# Designing a minibinder against a zinc-ribbon domain-containing protein

The target was a zinc-ribbon domain-containing protein from Lachnospiraceae, or possibly one domain of it.

Target sequence: MAEINDALGAKEYLTEMRKKFDKTMAPEMKAAMKEAINALDLQISQSPDITGDGYAPGTDQIVYDTWHCPNCGCSYEYPDDTHDFCPACGQAIRWPQEDS

The binding site lay mainly on the target's helices, where nonpolar and aromatic residues such as Y13, M17, F21, M29, M33 and L40 sat among charged ones and neighbouring loops. The binder had 91 residues and three helices.

Starting binder: NLKIKKIIFEIEGDEIDIDFSKVDSMKDLSDLFLKEVKELLKDRPDDKENAKKIVAIAFAFNVANLSEVSGDKIEEAIEDFMKYLKKLEKQ

This is the structural model for those sequences.
Amino acid sequence: MAEINDALGAKEYLTEMRKKFDKTMAPEMKAAMKEAINALDLQISQSPDITGDGYAPGTDQIVYDTWHCPNCGCSYEYPDDTHDFCPACGQAIRWPQEDS
Amino acid sequence: NLKIKKIIFEIEGDEIDIDFSKVDSMKDLSDLFLKEVKELLKDRPDDKENAKKIVAIAFAFNVANLSEVSGDKIEEAIEDFMKYLKKLEKQ
Repeated sequence: MAEINDALGAKEYLTEMRKKFDKTMAPEMKAAMKEAINALDLQISQSPDITGDGYAPGTDQIVYDTWHCPNCGCSYEYPDDTHDFCPACGQAIRWPQEDS
Repeated sequence: NLKIKKIIFEIEGDEIDIDFSKVDSMKDLSDLFLKEVKELLKDRPDDKENAKKIVAIAFAFNVANLSEVSGDKIEEAIEDFMKYLKKLEKQ
């Protein structure tokens, strides 16, 4: 059995709570629960977009020198300015594993 | 009339202590909920147990709300929380 992501289970719980108790939960509390759900989404890691817009000197090879947060789109230098969590929005980043 | 003054959890050696005594409105309740979640994530953003702690906080605030407006639904809220905990035991 694959490991269950605890953030996914928590998101399901909060989502069902918002739905089941909709008539008894004030709009302010429903909005707060939604913000908690959004925070849990950020804990679910996503792969970054690694891109390049220049060439290595003297070649026609693209230099992949930029990565983008998959959630908010903010750009950072790759690989020198990498983070496990996006500094702008807090999105967990799934970095590719190196083989060999 | 049931009024909850404080709820305390201990999860993985961490104590979560929620004091409802200064909550005078639903806005106060929701602001306190968000504060507790944000402080949890600020201190240990990559803690594997954060999701479990957020669920416990959300359960506590749902029960606090239900105790004010519909106390007959508290048993259902407890059942849902226990179901979540049972899923975790299978991991």

All structures and binding outcomes here were computed, not measured. Each design was made by mutating the best binder so far, called the template, and was compared with it.

## Design 1: L34->V

L34->V, in binder helix 1, left predicted affinity about the same. Leucine had touched target A32 and E35, whereas the shorter valine reached only A32, suggesting that the E35 contact contributed little. The template was kept.

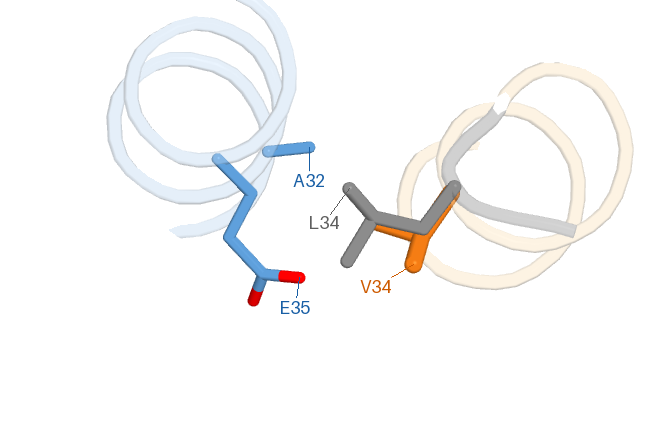
L34->V beside target A32 and E35, with the old side chain gray, the new one orange and target residues blue. Throughout, dashed lines are the polar contacts of just the one model drawn; the text counts only contacts that most of the models share.

## Design 2: A58->R and N65->L

Together, A58->R and N65->L in helix 2 were predicted to impair binding severely, and no reliable complex emerged. Alanine had nestled against target L14, M17 and M33, a nonpolar patch ill suited to a long, charged arginine. Leucine's side chain could not replace asparagine's hydrogen bond to the target T24 backbone. Either mutation could have been responsible, and both were dropped.

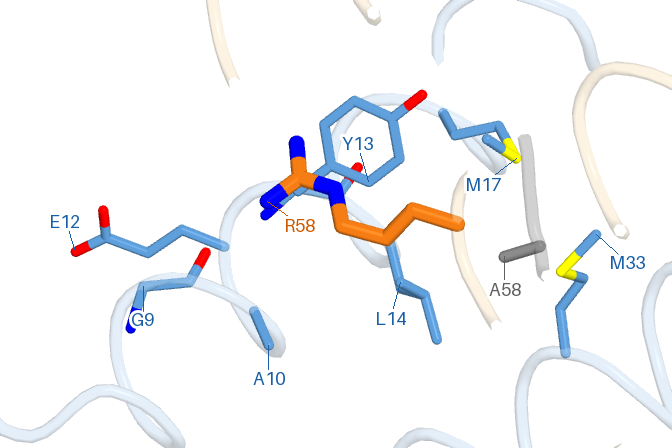
A58->R laid onto the template's pose, near target L14, M17 and M33.

## Design 3: P45->W and A51->H

P45->W, in a binder loop, and A51->H, in helix 2, were jointly predicted to be harmless. Tryptophan only grazed target Q43, losing proline's backbone hydrogen bond. Histidine kept alanine's contact with target D6, reached A7 and L40, and hydrogen-bonded to the A7 backbone. Gain and loss may have cancelled, and the template stayed.

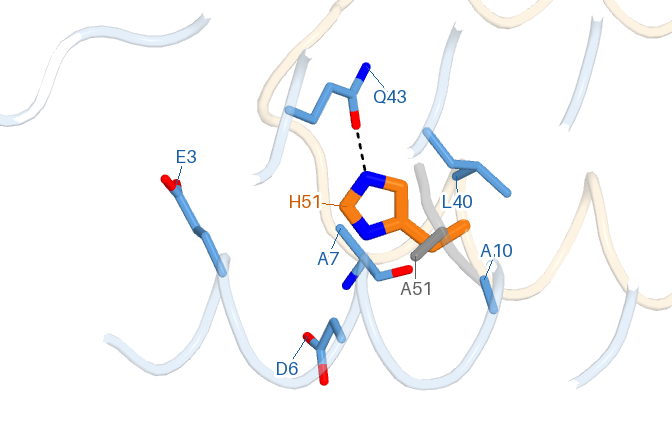
A51->H among target D6, A7, A10 and L40.

## Design 4: E76->Q

With E76->Q in helix 3, predicted binding barely changed. The neutral glutamine still lay against target F21 but lost glutamate's packing and salt bridge with target K20. That ion pair appeared dispensable, although the mutation was not adopted.

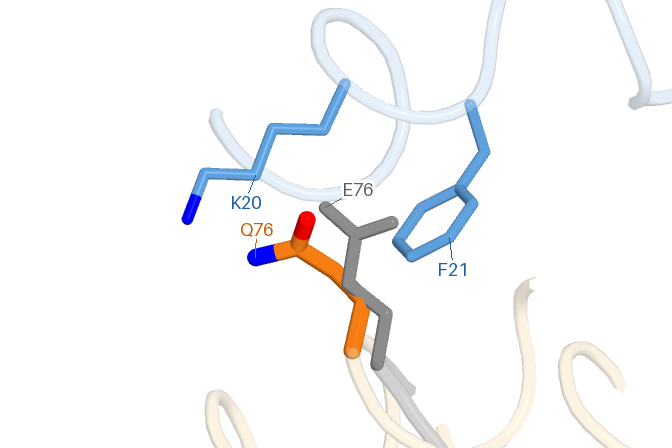
E76->Q beside target K20 and F21.

## Design 5: A51->R and A58->R

The design combining A51->R and A58->R was predicted to bind far worse, and its placement on the target was uncertain. Arginine at 51 might have complemented alanine's acidic neighbour, target D6, so suspicion again fell on forcing bulk and charge against target L14, M17 and M33 at 58. The pair could not prove this and was discarded.

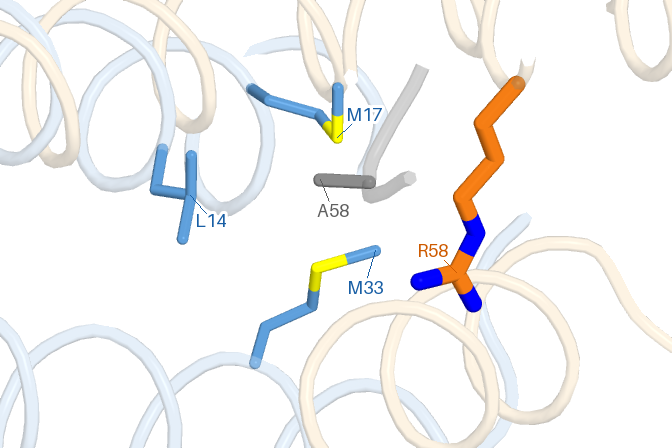
A58->R superimposed on the template's pose, with target L14, M17 and M33.

## Design 6: N62->Q

Lengthening a helix 2 amide through N62->Q made no appreciable difference to predicted affinity. Glutamine touched target M17 and F21, as asparagine had, while binder D80 stopped packing against target K20. A longer polar group apparently offered these nonpolar partners nothing new, and the template stood.

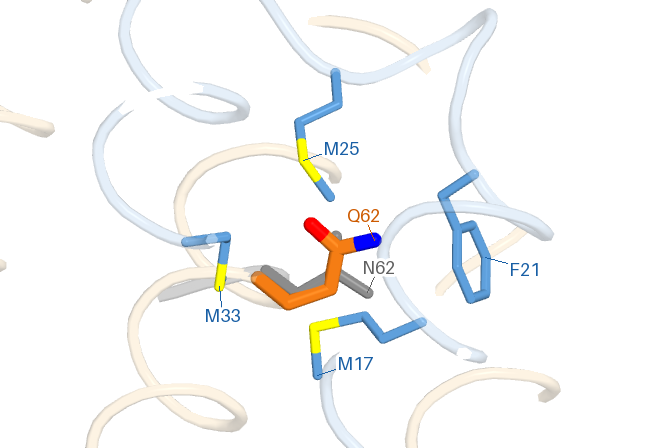
N62->Q near target M17, F21, M25 and M33.

## Design 7: L29->H and L41->I

Predicted binding held roughly steady with L29->H and L41->I, both in helix 1. Histidine preserved the contact with target M29. Isoleucine settled against target A39, where leucine had only brushed A39 and Q43, and binder K73 lost touch with target T24. These modest rearrangements were not carried forward.

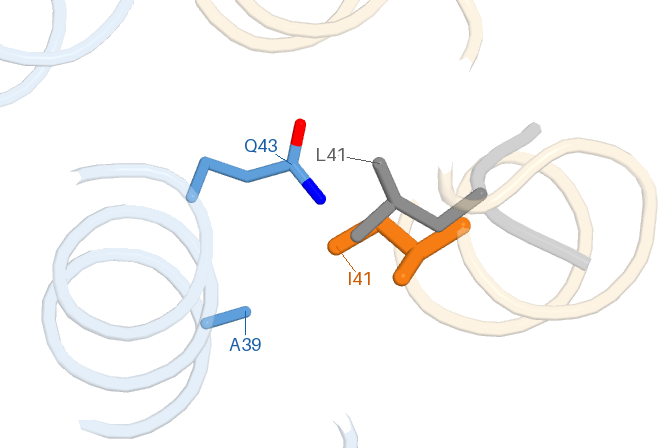
L41->I beside target A39 and Q43.

## Design 8: L88->R and K90->Y

L88->R and K90->Y, near the end of helix 3, were predicted to be neutral. Arginine turned a glancing contact with target D6 into packing and a salt bridge, while neither residue at 90 engaged the target consistently. Exposed ion pairs compete with water, which may explain the lack of benefit. The template remained.

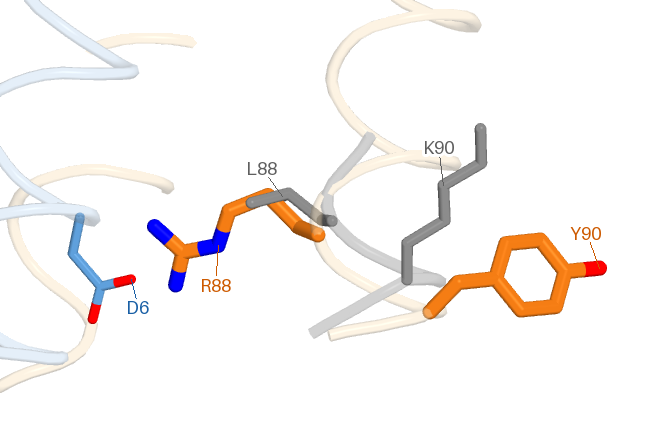
L88->R and K90->Y, shown with target D6.

## Design 9: A77->L and D80->S

Predicted affinity was far lower with A77->L and D80->S in helix 3, and the complex could not be modelled with confidence. Alanine had rested against target F21, where leucine may have been too large. Serine removed the charge with which aspartate had paired with target K20. Their effects could not be separated, and neither was kept.

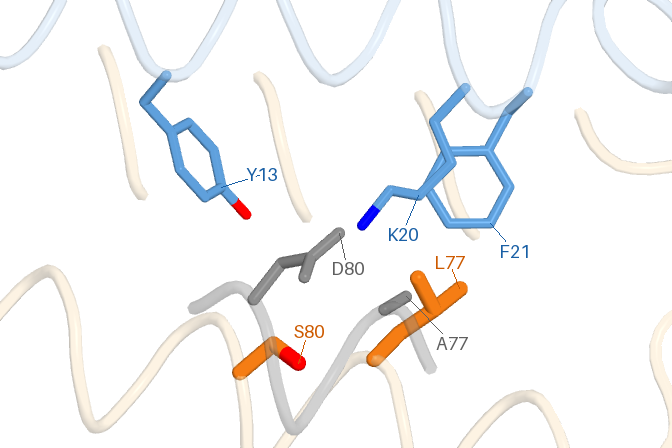
A77->L and D80->S laid onto the template's pose, near target Y13, K20 and F21.

## Design 10: N62->W

N62->W alone was predicted to be very harmful, leaving no dependable binding pose. The space beside target M17 and F21 had accepted asparagine and flexible glutamine, but tryptophan's broad, rigid rings probably did not fit. The mutation was rejected.

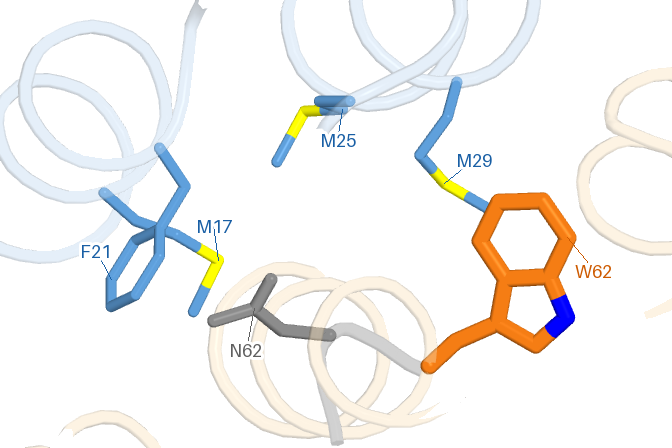
N62->W overlaid on the template's pose, among target M17, F21, M25 and M29.

## Design 11: L66->F and A77->S

Predicted binding was weaker with L66->F in helix 2 and A77->S in helix 3. Both original residues had packed against target F21. Phenylalanine made no lasting contact, and serine only skimmed target Y13 and F21. Binder N65 also lost its hydrogen bond to the target T24 backbone. A new salt bridge from binder K87 to target E12 apparently could not compensate, so the template was retained.

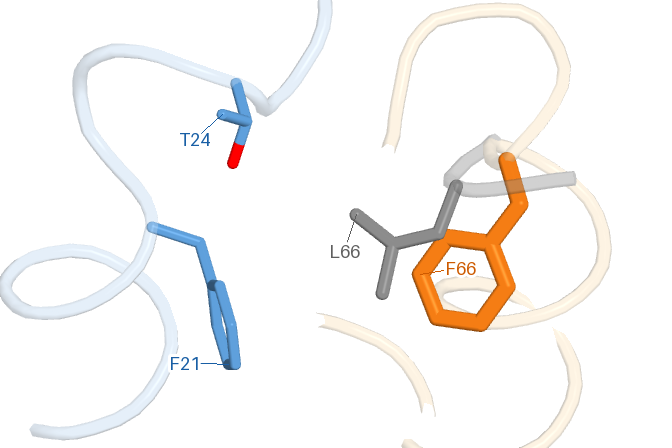
L66->F with target F21 and T24.

## Design 12: F59->N

F59->N, in helix 2, was predicted to improve binding. Phenylalanine had hardly reached target Y13 and M17, whereas asparagine packed against Y13 and hydrogen-bonded to it. A compact polar group probably suited the tyrosine's hydroxyl better than another ring did.

The interface also shifted. Binder M26, K48 and V55 gained contacts with target E28, N5 and I4, respectively, while binder F81 and Y84 drew away from target Y13 and binder D80 stopped packing on target K20. This design became the template.

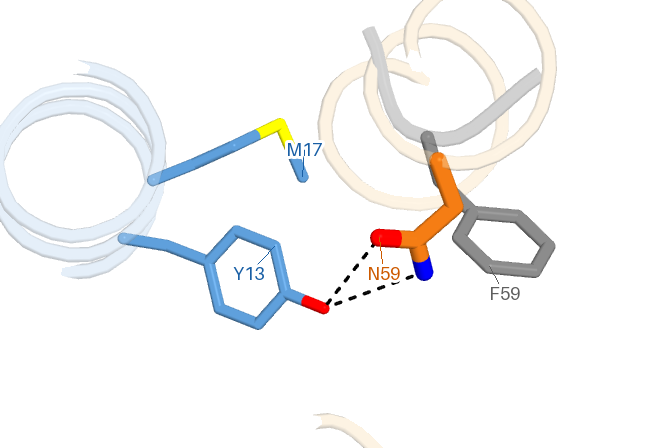
F59->N beside target Y13 and M17.

## Design 13: P45->S and A51->F

Predicted affinity was higher with P45->S and A51->F. In this template the loop proline scarcely met target Q43, and serine restored the backbone hydrogen bond. Phenylalanine extended alanine's contact with target D6 across A7, A10, L40 and Q43, plausibly filling vacant space between the target's helices.

Elsewhere, binder K38 formed a salt bridge with target E35, binder R44 hydrogen-bonded to target Q43, and binder K52 met target I4. Neither mutation could be credited alone, and both entered the template.

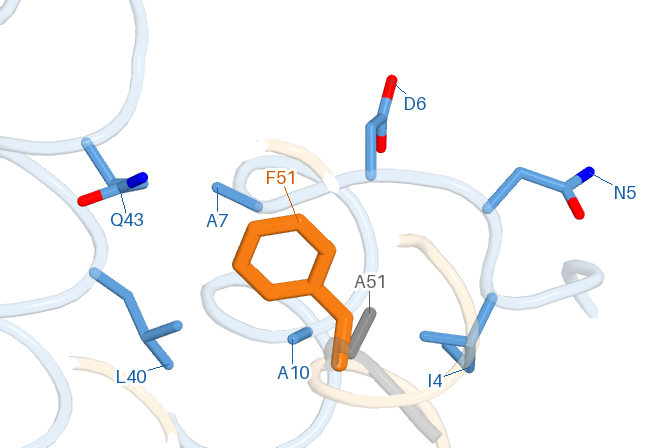
A51->F among target D6, A7, A10, L40 and Q43.

## Design 14: N59->D and L66->F

The combination of N59->D and L66->F was predicted to bind worse. Aspartate preserved asparagine's hydrogen bond to target Y13 and its packing on Y13 and M17. Phenylalanine lost leucine's contacts with target F21 and T24, and binder K73 and A77 also left F21. The resemblance to design 11 implicated position 66, although the new charge at 59 may have cost something too. Both were dropped.

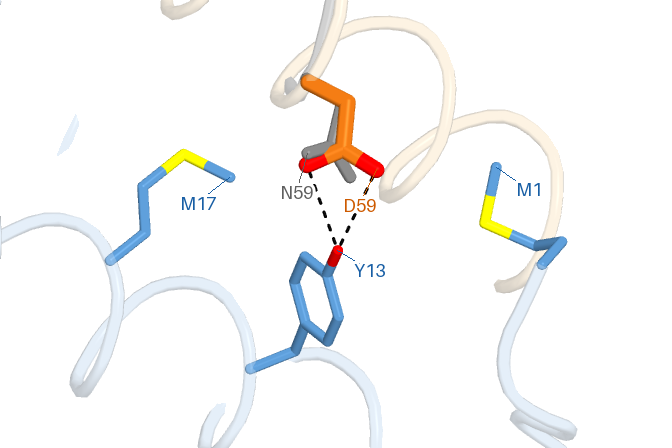
N59->D near target M1, Y13 and M17.

## Design 15: F33->V and K87->M

F33->V in helix 1 and K87->M in helix 3 were predicted to impair binding greatly. Phenylalanine had covered target M29, A32, M33 and A36, whereas valine held no steady contact. Methionine gave up lysine's contact with target M1 and only brushed K20. The links from binder K38 to target E35 and binder R44 to target Q43 also broke, despite small gains nearby. Uncovering the nonpolar patch seemed the likelier cause, and the template was kept.

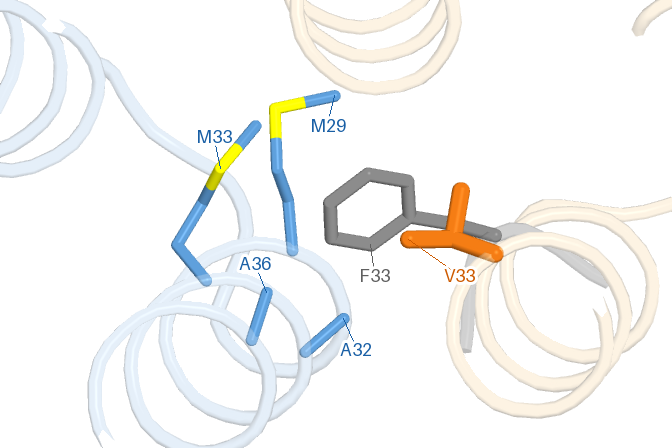
F33->V facing target M29, A32, M33 and A36.

## Design 16: L66->A and D80->N

With L66->A and D80->N, predicted affinity was essentially unchanged. Alanine lost leucine's packing on target F21 and barely reached T24. Asparagine exchanged the salt bridge to target K20 for hydrogen bonds to Y13 and K20, plus contact with F21. Binder N65 regained its bond to the target T24 backbone, while binder R44 lost hydrogen bonds to target Q43 and G90. Neither leucine nor aspartate therefore looked essential, though compensation was possible. The template stayed.

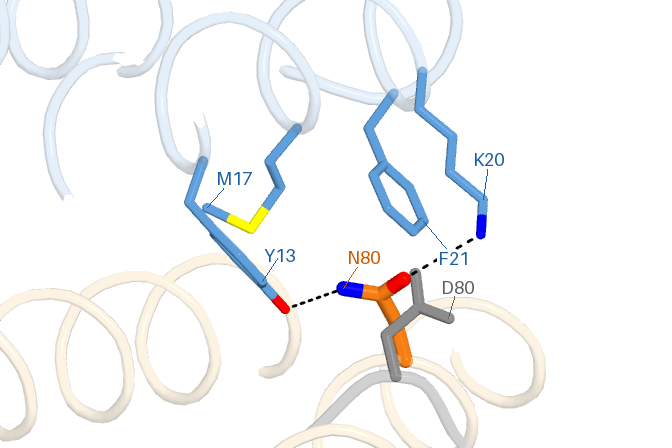
D80->N near target Y13, M17, K20 and F21.

## Design 17: A58->L

Predicted binding was much weaker after A58->L alone. Leucine kept alanine's contacts with target L14 and M17 and added M33, while binder N59 lost target M17 and binder L41 gained target Q43. The contacts did not explain so large a decline. Alongside the arginine designs, however, it suggested that even nonpolar bulk here hindered close approach of the helices. Alanine was retained.

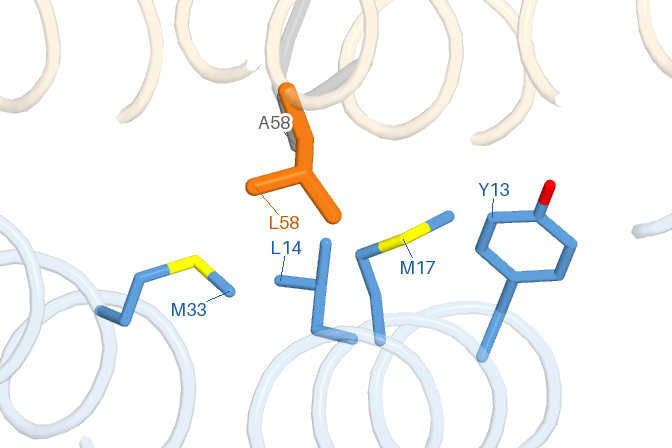
A58->L against target Y13, L14, M17 and M33.

## Design 18: M26->R and A58->R

M26->R in helix 1, paired with A58->R, was predicted to be highly harmful and gave no trustworthy complex. Methionine had touched target A26 and E28, and arginine might have suited the latter's charge. Crowding against target L14 and M17 at position 58 was the more consistent explanation, leaving the effect at 26 unknown. Neither mutation was adopted.

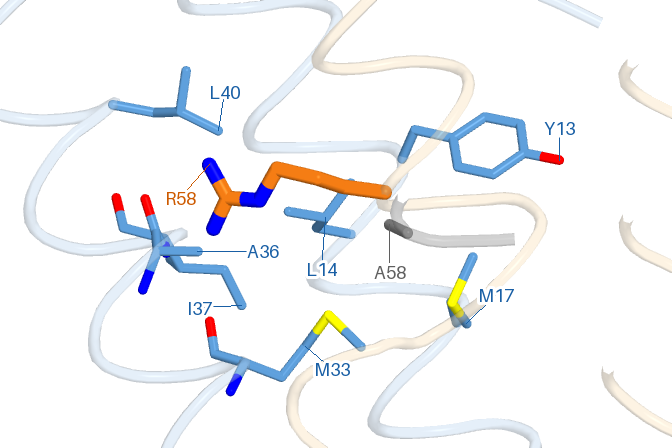
A58->R placed on the template's pose, near target L14, M17, M33 and L40.

## Design 19: N62->M and Y84->F

The design carrying N62->M and Y84->F was predicted to bind better. Methionine kept the contacts with target M17 and F21 and added M25, plausibly because it was nonpolar, unlike glutamine, and flexible, unlike tryptophan. In helix 3, removing tyrosine's hydroxyl preserved packing on target Y13 and exchanged I4 for M1.

Binder N65 recovered its hydrogen bond to the target T24 backbone but left M29, while binder A58 and K73 lost target L14 and F21, respectively. The individual contributions were unresolved, and both mutations were carried forward.

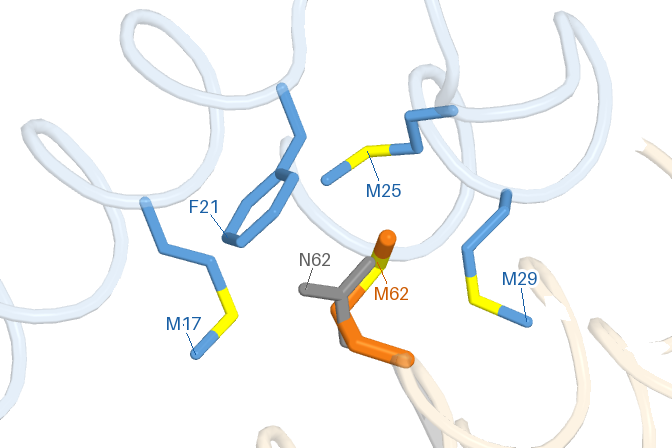
N62->M among target M17, F21, M25 and M29.

## The final design

Design 19 was the best overall. It carried P45->S, A51->F, F59->N, N62->M and Y84->F, had a confidently modelled interface, and was predicted to bind far better than the starting binder.

Final binder: NLKIKKIIFEIEGDEIDIDFSKVDSMKDLSDLFLKEVKELLKDRSDDKENFKKIVAIANAFMVANLSEVSGDKIEEAIEDFMKFLKKLEKQ

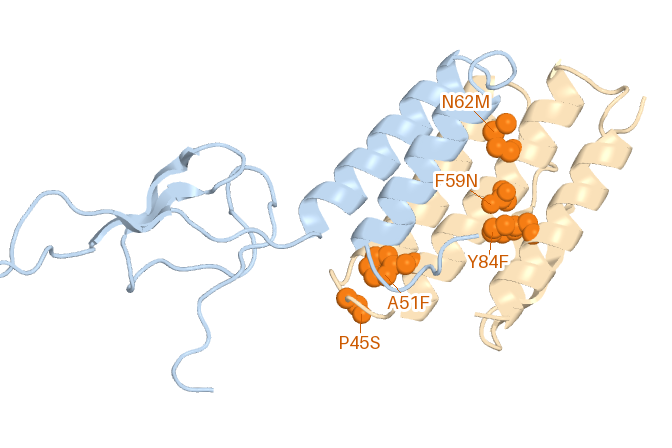
The whole final complex, with the target pale blue, the binder pale orange and side chains that differ from the start as orange spheres.

## What this target wants from a binder

The predictions favored nonpolar side chains matched to the available space, chiefly along binder helix 2. Position 58 needed to stay small beside target M17 and M33, and 59 benefited from asparagine hydrogen-bonding to target Y13. The best design also placed phenylalanine at 33 over target M29, A32, M33 and A36, phenylalanine at 51 against target A7, A10 and L40, and flexible methionine at 62 against target M17, F21 and M25. Binder S45 and N65 added hydrogen bonds, and F84 packed on target Y13. Evidence for these latter choices came from paired mutations.

The predictions argued most directly against leucine at 58 and tryptophan at 62. Paired designs also cautioned against arginine at 58, valine at 33, phenylalanine at 66 and replacing A77. Adding or removing salt bridges to target D6 or K20 could leave predicted affinity unchanged, so close fit appeared to matter more than extra charge pairs.